The binder covers a mostly β-strand surface of a DUF971 domain-containing protein from a Dadabacteria bacterium, where leucines, a valine and a tyrosine lie beside charged and polar side chains. It is an antibody Fv, with the heavy chain (HC) and light chain (LC) each numbered sequentially. Residues without a chain label belong to the target. All structures and effects here are model predictions, and none has been checked by experiment.

Target: MSVDIIKFELLNKNVLSILWSDSHLSYILTKDLRNSCPCATCRTAKKGFKKSLPILPSESYNIINSERVGKYALQFKWEDGHRTGIFSYVLLKKLCTCIECQN

Starting design: VH: QVQLQESGGGLVQPRGSLKLSCAASGFIFYVILSNWVRQAPGKGLEWVARILKHRDVVATYYADSVRDRFTISRDDSQSMLYLQMNNLKTEDTGIYYCVRTHPTGGREYWGQGTTLTVSS VL: DIQLTQSPSSLAVSAGEKVTMNCKSSQNLRSELDGTNSLAWYRQKPGQSPKLLIYWNTKRASGVPDRFTGSGSGTDFTLTISSVQAEDLAVYYCKQSSSGDTFGGGTKLEIK

In silico complex, binder last:
């Protein structure tokens, strides 16, 4: 993992934009980001007998700040107080919907 | 190479409606932010609305001054951006610019503008 | 709602001189995500559409000469033109994109 994040920001408060050091751009809906949270609590909720994701309050989809975790991940704090998910750069690239990221 | 051309401006009475169009050519970006910005006569710039559309991701935002009266939309098959304006007010008078912005900044394209006049 | 106040409202300088103009924000523009300042500078020449000069406070847009420099942070921002040229006759606007989008009132630059 030699790729780093040069810039990341919220567009219109509900789209996360990430500029990678290889000049690639990622766009992720904050709703999709939250629904992909890798922390134990969120993974347990998704692994129940139900196939559908729970519907969360709007506060659950609003990012209020973030921190870099080493040179390999981001941690987000959500308006509902959730902050336990560590999103690796690999996961963030996987969540990008552009054709180049999906390759 | 990249060109934006607005159309549809004109003279409208208060509480009337008008739809602006913006034709785009030469764009090859996968994702682009599309905006409307206006400028009242002899005044500064005012951002009006924004739409982000990338595949099935869609997000729209509006300035408070136009919320619930204006609707931004786009038709990627025709390379068009639209602004539907309802319940127009005299303070809506001005030049309306179509603006396309690369999401990370650094590249931003403006049309020539189209003029809207709202007058009794 | 974030207000931007630009100063001076107008100024006149000779070609080759250094020009500084200011933009003051009613709120801190530093991003809580990545620490960058969400402020941009635009130039609007007479009869033309605005053109982006500076984004993220300090980065020059594509094709913008290096005589244009953005500086400052938080609530106080500065655009500097190190050696003004005749083509720089314009109105200059700052814009914030931290919460919604807001433009300043503009600074008119005239060349003697």
């Amino acid at each position: 993992m030699s790729v780093d994040i040069i810039k990341f920001e919220l567009l219109n408060k509900n789209v996360l934009s990430i500029l990678w050091s290889d000049s690639h751009l990622s766009y992720i809906l904050t709703k999709d980001l939250r629904n992909s949270c890798p922390c134990a609590t969120c993974r347990t909720a998704k692994k129940g007998f139900k196939k559908s994701l729970p519907i969360l309050p709007s506060e659950s989809y609003n990012i209020i700040n973030s921190e870099r975790v080493g040179k390999y991940a981001l941690q987000f704090k959500w308006e509902d107080g959730h902050r336990t998910g560590i999103f690796s750069y690999v996961l963030l690239k996987k969540l990008c919907t552009c054709i180049e990221c999906q390759n | 190479q990249v060109q934006l051309q607005e159309s549809g401006g004109g003279l409208v009475q208060p509480r009337g409606s008008l739809k602006l169009s913006c034709a785009a050519s030469g764009f090859i970006f996968y994702v682009i932010l599309s905006n409307w910005v206006r400028q009242a006569p002899g005044k500064g710039l005012e951002w009006v609305a924004r739409i982000l559309k990338h595949r099935d991701v869609v997000a729209t935002y509006y300035a408070d001054s136009v919320r619930d009266r204006f609707t931004i939309s786009r038709d990627d098959s025709q390379s068009m951006l639209y602004l539907q304006m309802n319940n127009l007010k005299t303070e809506d008078t001005g030049i309306y610019y179509c603006v396309r912005t690369h999401p990370t900044g650094g590249r931003e394209y403006w049309g020539q503008g189209t003029t809207l006049t709202v007058s009794s | 709602d974030i207000q931007l106040t630009q100063s001076p409202s107008s100024l006149a300088v000779s070609a080759g001189e250094k020009v500084t103009m200011n933009c003051k924000s009613s709120q801190n523009l530093r991003s809580e995500l990545d620490g960058t300042n969400s402020l941009a500078w635009y130039r609007q020449k007479p009869g033309q559409s605005p053109k982006l000069l500076i984004y993220w406070n300090t980065k020059r847009a594509s094709g913008v000469p290096d005589r244009f420099t953005g500086s400052g942070s938080g609530t106080d921002f500065t655009l500097t033109i190190s050696s003004v040229q005749a083509e720089d006759l314009a109105v200059y606007y700052c814009k914030q994109s931290s919460s919604g989008d807001t433009f300043g009132g503009g600074t008119k630059l005239e060349i003697k």

The first mutant is HC I32P/H54V with LC E32R. HC Ile32 has no stable contact, HC His54 grazes Thr97, and LC Glu32 rests against Asn65. Predicted binding is stronger, and all three substitutions carry forward. HC Pro32 lies against Tyr27 and HC Val54 against Val15 and Leu29, while LC Arg32 only skims Ile64 through Ser66. Covering that hydrophobic patch plausibly helps, though the credit cannot be divided.

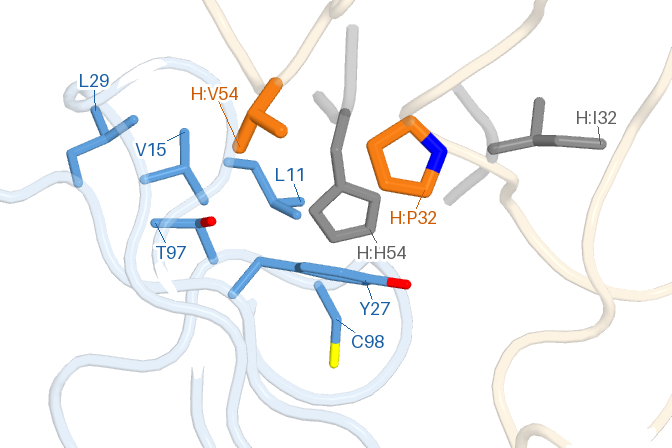
HC H54V and I32P near Val15, Tyr27 and Leu29, with old side chains gray, new ones orange and target residues blue. In every panel, a dashed line is a polar contact in that particular model; a bond that most other predictions lack is treated as absent in the text.

LC L33Y/D34Y changes two neighbors in CDR-L1. LC Leu33 contacts Phe8, Glu9, Leu10 and Asn65, and its backbone hydrogen-bonds to Ser66. LC Asp34 forms a salt bridge with Lys7, touches Phe8 and hydrogen-bonds to its backbone. Predicted affinity is far lower. The model finds no reliable placement, so new contacts cannot be read. Two aromatic rings may be too bulky for this closely fitted loop.

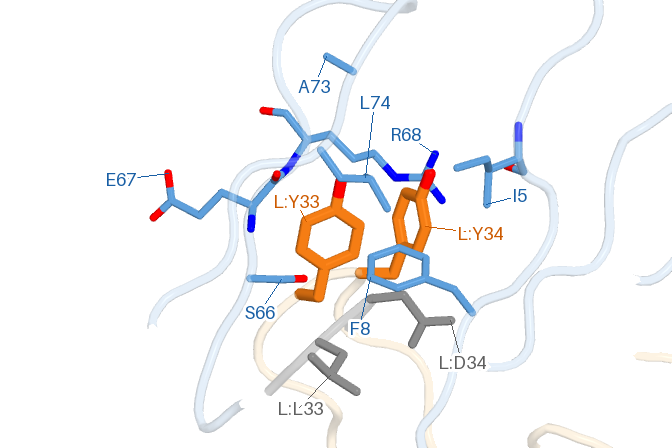
LC L33Y/D34Y laid onto the earlier design's pose, near Phe8, Ser66 and Arg68.

HC A59T with LC D34V replaces an alanine that brushes Asn12 and Asn14, along with that same aspartate. The pair is predicted to be neutral and is not kept. The binder shifts: HC Thr59 hydrogen-bonds to Asn12, LC Val34 meets Leu11, and LC Arg32 pairs with Glu9, while LC Leu33 loses Leu10 and Ser66. The new interactions may offset the lost ones.

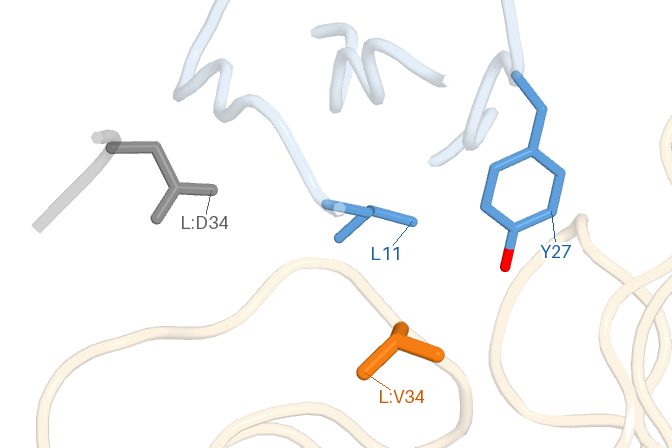
LC D34V near Leu11 and Tyr27, with the old binder laid onto the new pose.

In LC R30K/S31N, neither original residue holds a contact with the target. Computed binding goes up, making this the best design so far. LC Lys30 remains unengaged, but LC Asn31 hydrogen-bonds to the Phe8 backbone, probably because its amide reaches farther than a serine hydroxyl. Elsewhere, HC Tyr61 gains a hydrogen bond to Asn12, HC His102 gains one to Tyr27, and HC Thr104 meets Glu9, so the benefit may be spread across the interface.

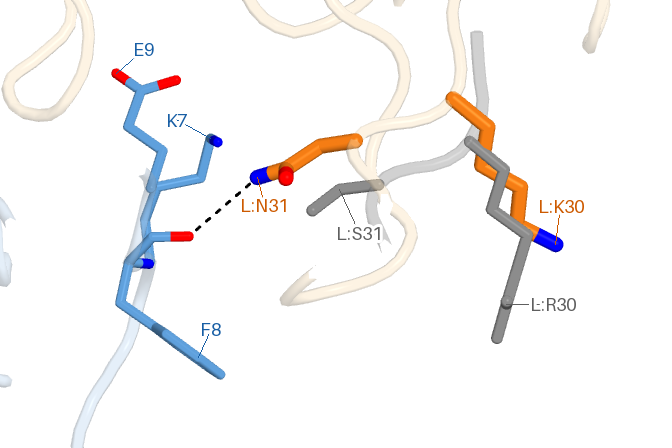
LC R30K/S31N beside Lys7, Phe8 and Glu9.

HC L52F/G105M enlarges a leucine lying against Leu11, Asn12 and Val15, and a glycine with only glancing contact to Leu19 and Leu25. This is predicted to weaken binding, so it is dropped. HC Phe52 keeps the same partners and HC Met105 reaches Leu25, but LC Arg32 loses a hydrogen bond to the Ile63 backbone and LC Thr36 no longer packs against Lys7. The added bulk may disturb how the light chain sits.

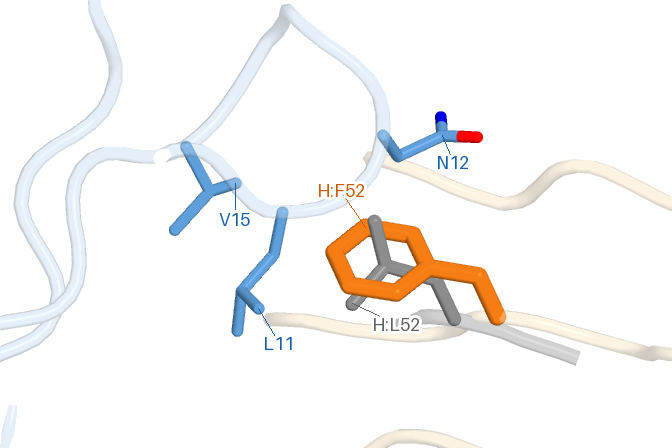
HC L52F against Leu11, Asn12 and Val15.

Next comes HC P32E/A59V with LC N31Y. The proline sits on Tyr27, the alanine grazes Asn12, and the asparagine bonds to the Phe8 backbone. Computed binding goes down sharply, and no dependable pose emerges. A charge beside the hydrophobic patch or a large ring against the strand could be responsible, but the three changes cannot be separated.

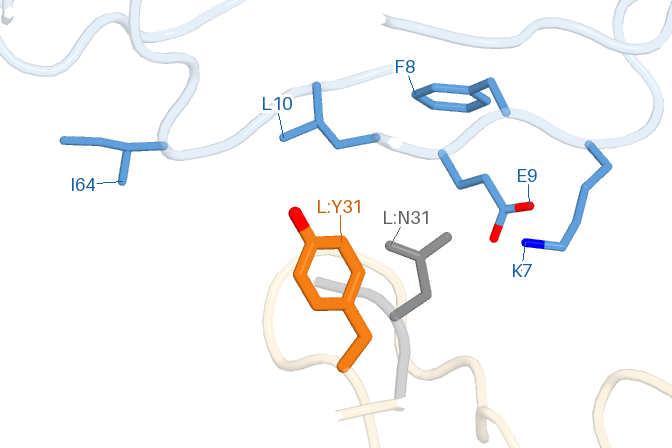
LC N31Y laid onto the earlier design's pose, near Phe8, Glu9 and Leu10.

HC T104R with LC N31S takes away that asparagine and a well-connected threonine. HC Thr104 touches Lys7, Glu9, Ser17, Ile18, Leu19 and Leu25, with hydrogen bonds to Glu9 and Ser17. Predicted affinity is essentially unchanged, and the best design so far stands. HC Arg104 retains both leucines and bonds to the Ser23 backbone, while LC Ser31 loses hold of the target. Arginine's aliphatic stem may cover the leucines well enough, and the lost polar bonds appear replaceable.

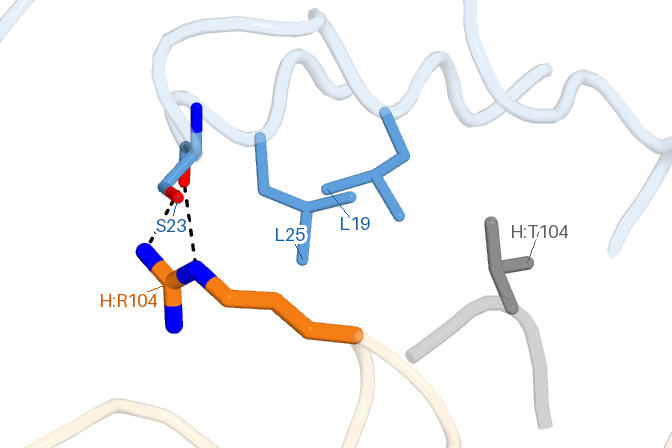
HC T104R near Leu19, Ser23 and Leu25, with the old binder laid onto the new pose.

HC Y30L/H102R/G105I alters a tyrosine that skims Tyr27, a histidine that contacts Leu25 and hydrogen-bonds to Tyr27, and the glycine near Leu19 and Leu25. Computed binding holds level, so none is adopted. HC Leu30 meets Tyr27 and HC Ile105 covers both leucines, but HC Arg102 makes only marginal contact and HC Thr104 leaves Glu9 and Ser17. Nonpolar gains seem to balance these losses.

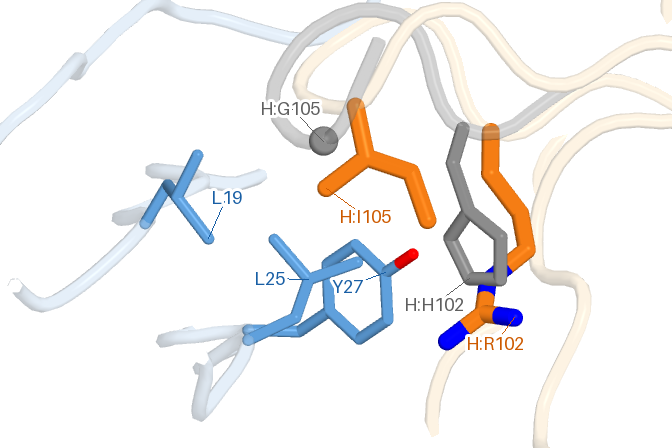
HC H102R and G105I near Leu19, Leu25 and Tyr27.

With HC P32V/A59N/G105L, the residues replaced are the proline on Tyr27, the alanine near Asn12 and the same glycine. The combination is predicted to be deleterious and is set aside. HC Asn59 hydrogen-bonds to Asn14 and HC Leu105 reaches Leu19, but HC Val32 does not stay on Tyr27, and the hydrogen bonds from HC Tyr61 to Asn12 and LC Arg32 to Ile63 disappear. Proline's rigid ring may suit the tyrosine especially well, although no mutant isolates it.

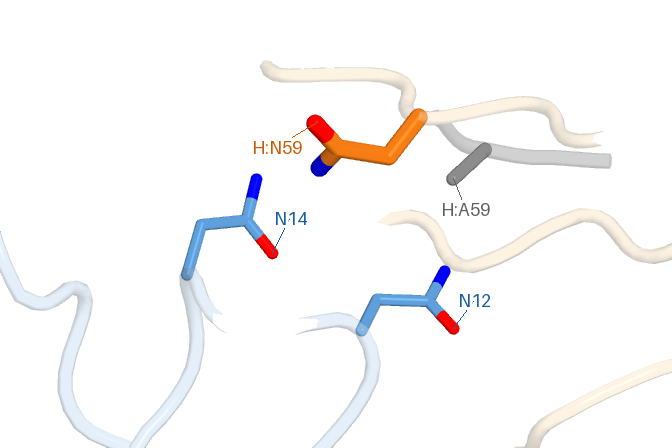
HC A59N beside Asn12 and Asn14.

HC Y30N with LC R32Y exchanges the tyrosine grazing Tyr27 and an arginine that now hydrogen-bonds to the backbones of Ile63 and Ile64. Predicted binding is about the same, and neither carries forward. HC Asn30 has no lasting contact, while LC Tyr32 keeps the Ile63 bond and lies against Ile64 and Asn65. Both arginine and tyrosine can donate a hydrogen bond at long reach, which may explain the even trade.

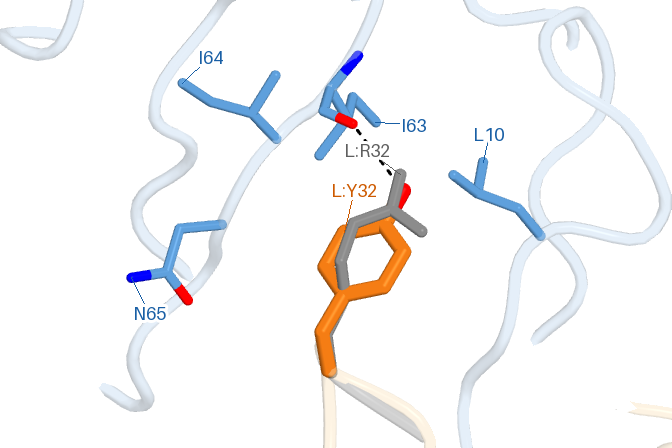
LC R32Y near Ile63, Ile64 and Asn65.

HC Y30W/L52I with LC R32K revisits those two positions, plus the leucine on Leu11, Asn12 and Val15. Predicted affinity is lower, so the mutant is discarded. HC Trp30 finds no partner, HC Ile52 loses Val15, and LC Lys32 gives up the backbone bonds. CDR-H3 also loses hydrogen bonds to Tyr27 and Glu9. Conservative as they look, isoleucine branches earlier than leucine and lysine lacks arginine's broad guanidinium group, and either difference could matter.

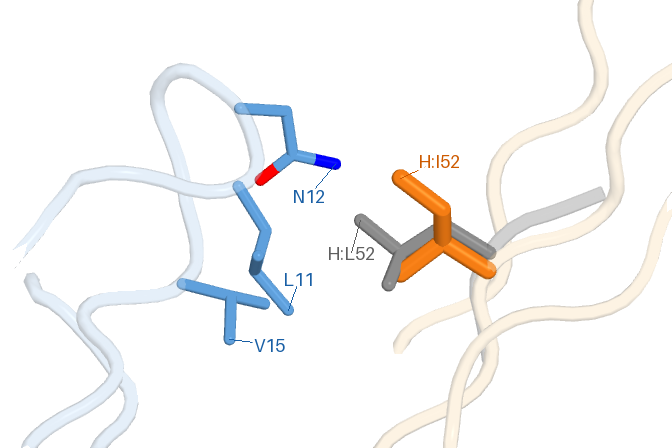
HC L52I beside Leu11, Asn12 and Val15.

LC L29V/S38N changes two CDR-L1 residues with no persistent target contact. It is predicted to strengthen binding, and both substitutions are kept. LC Val29 stays off the target, while LC Asn38 hydrogen-bonds to Lys7 and Glu9, and LC Asn31 settles against Glu9. An amide can both accept from lysine and donate to glutamate, a likely source of the gain. The gain comes despite losing the LC Asp34 salt bridge to Lys7, the HC His102 bond to Tyr27 and the HC Val57 contact with Leu29.

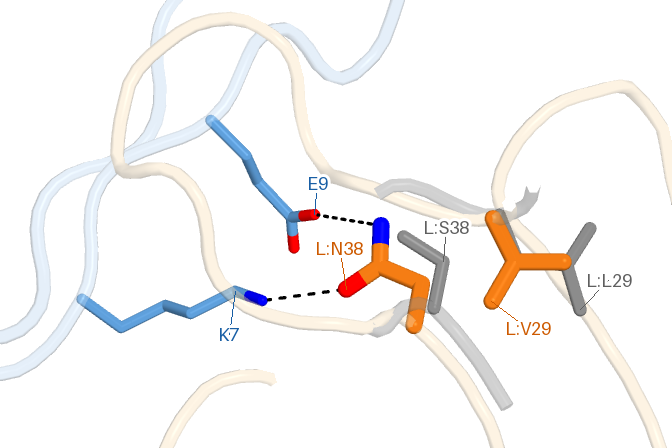
LC L29V/S38N with Lys7 and Glu9.

In HC I28T/T104R with LC G100L, only the threonine starts out engaged, now on Leu19 and Leu25. The effect is predicted to be neutral, and the best design so far remains. HC Arg104 touches Leu19 and bonds to the Ser23 backbone, while the other two positions stay unengaged. That bond may compensate for LC Asn38 losing Glu9 and LC Trp56 losing Ile6 and Leu19.

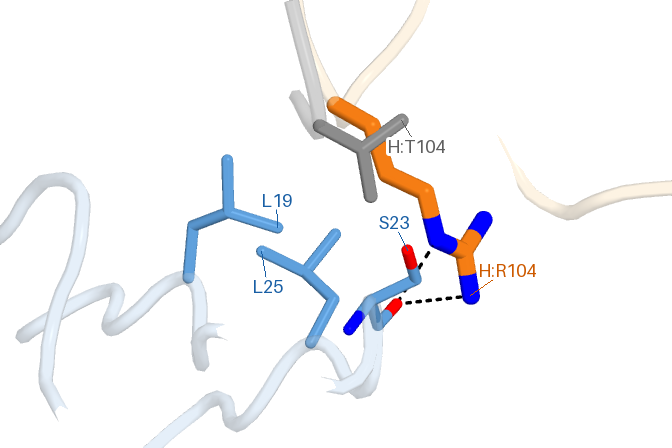
HC T104R near Leu19, Ser23 and Leu25.

LC N57A/S98L replaces residues in CDR-L2 and CDR-L3 that make no regular contact. Computed binding hardly moves, and the pair is left out. Neither new side chain reaches the target, which probably explains it. HC His102 regains its bond to Tyr27, while LC Asn31 and LC Asn38 let go of Glu9.

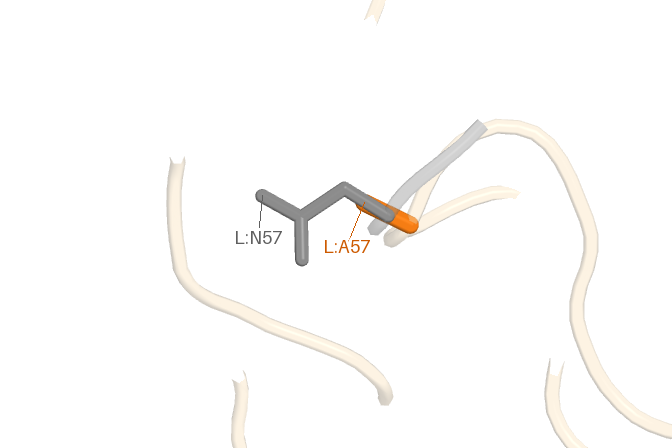
LC N57A, with no target residue close enough to be drawn.

HC S34M/T104R swaps an unengaged serine and the threonine on Leu19 and Leu25. Predicted affinity stays similar, so it is not adopted. HC Met34 makes no contact, HC Arg104 lies against Ser23, and LC Asn38 loses its bond to Glu9. Even leaving the leucines has no evident cost here, which the contacts do not explain.

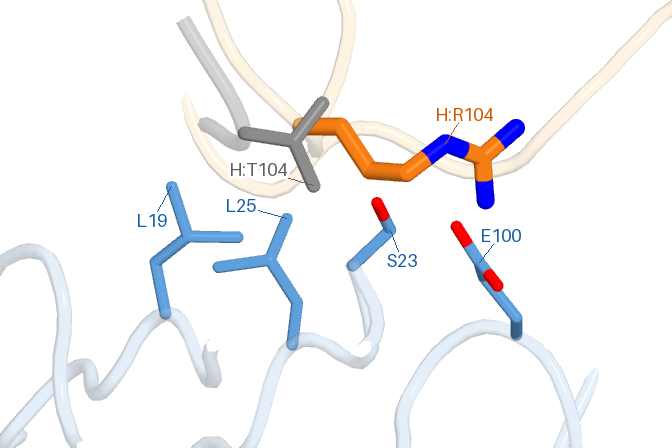
HC T104R near Leu19, Ser23, Leu25 and Glu100.

The best design overall carries HC I32P/H54V and LC L29V/R30K/S31N/E32R/S38N. Its predicted binding is far stronger than that of the starting design, with moderate confidence in the modelled interface.

Final design: VH: QVQLQESGGGLVQPRGSLKLSCAASGFIFYVPLSNWVRQAPGKGLEWVARILKVRDVVATYYADSVRDRFTISRDDSQSMLYLQMNNLKTEDTGIYYCVRTHPTGGREYWGQGTTLTVSS VL: DIQLTQSPSSLAVSAGEKVTMNCKSSQNVKNRLDGTNNLAWYRQKPGQSPKLLIYWNTKRASGVPDRFTGSGSGTDFTLTISSVQAEDLAVYYCKQSSSGDTFGGGTKLEIK

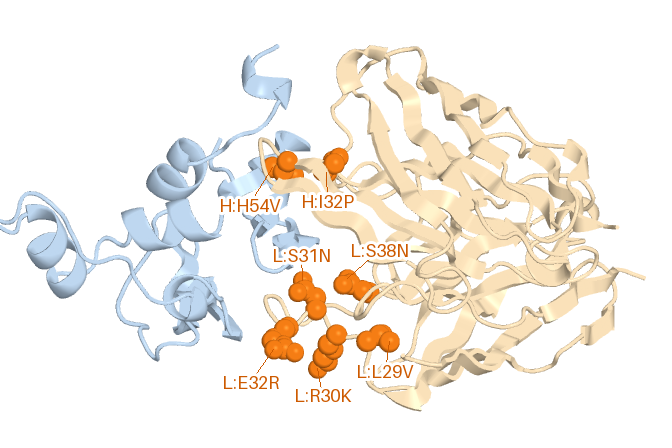
The whole final complex, with the target pale blue, the binder pale orange and side chains that differ from the start as orange spheres.

On the heavy-chain side, the predictions favor compact nonpolar residues: HC Pro32 and HC Pro103 on Tyr27, HC Val54 and HC Val57 on Val15, and HC Leu52 on Leu11, with HC Tyr61 hydrogen-bonding to Asn12. Leu19 and Leu25 are covered by HC Thr104, though arginine is tolerated there with no predicted gain.

Along Lys7, Phe8 and Glu9, they favor short polar side chains, notably LC Asn31 at the exposed backbone and LC Asn38 between the two charges, supported by LC Asp34 and LC Thr36. LC Leu33 and LC Trp56 supply the neighboring hydrophobic contact. The salt bridge to Lys7 appears dispensable.

The predictions argue against tyrosines at LC 33 and 34 together, and for caution with a tyrosine at LC 31 or any replacement of HC Pro32 or HC Leu52, though each was tested only alongside other changes. No mutant with a larger residue at HC 105 improves predicted binding, and neither does any whose new side chains all miss the target.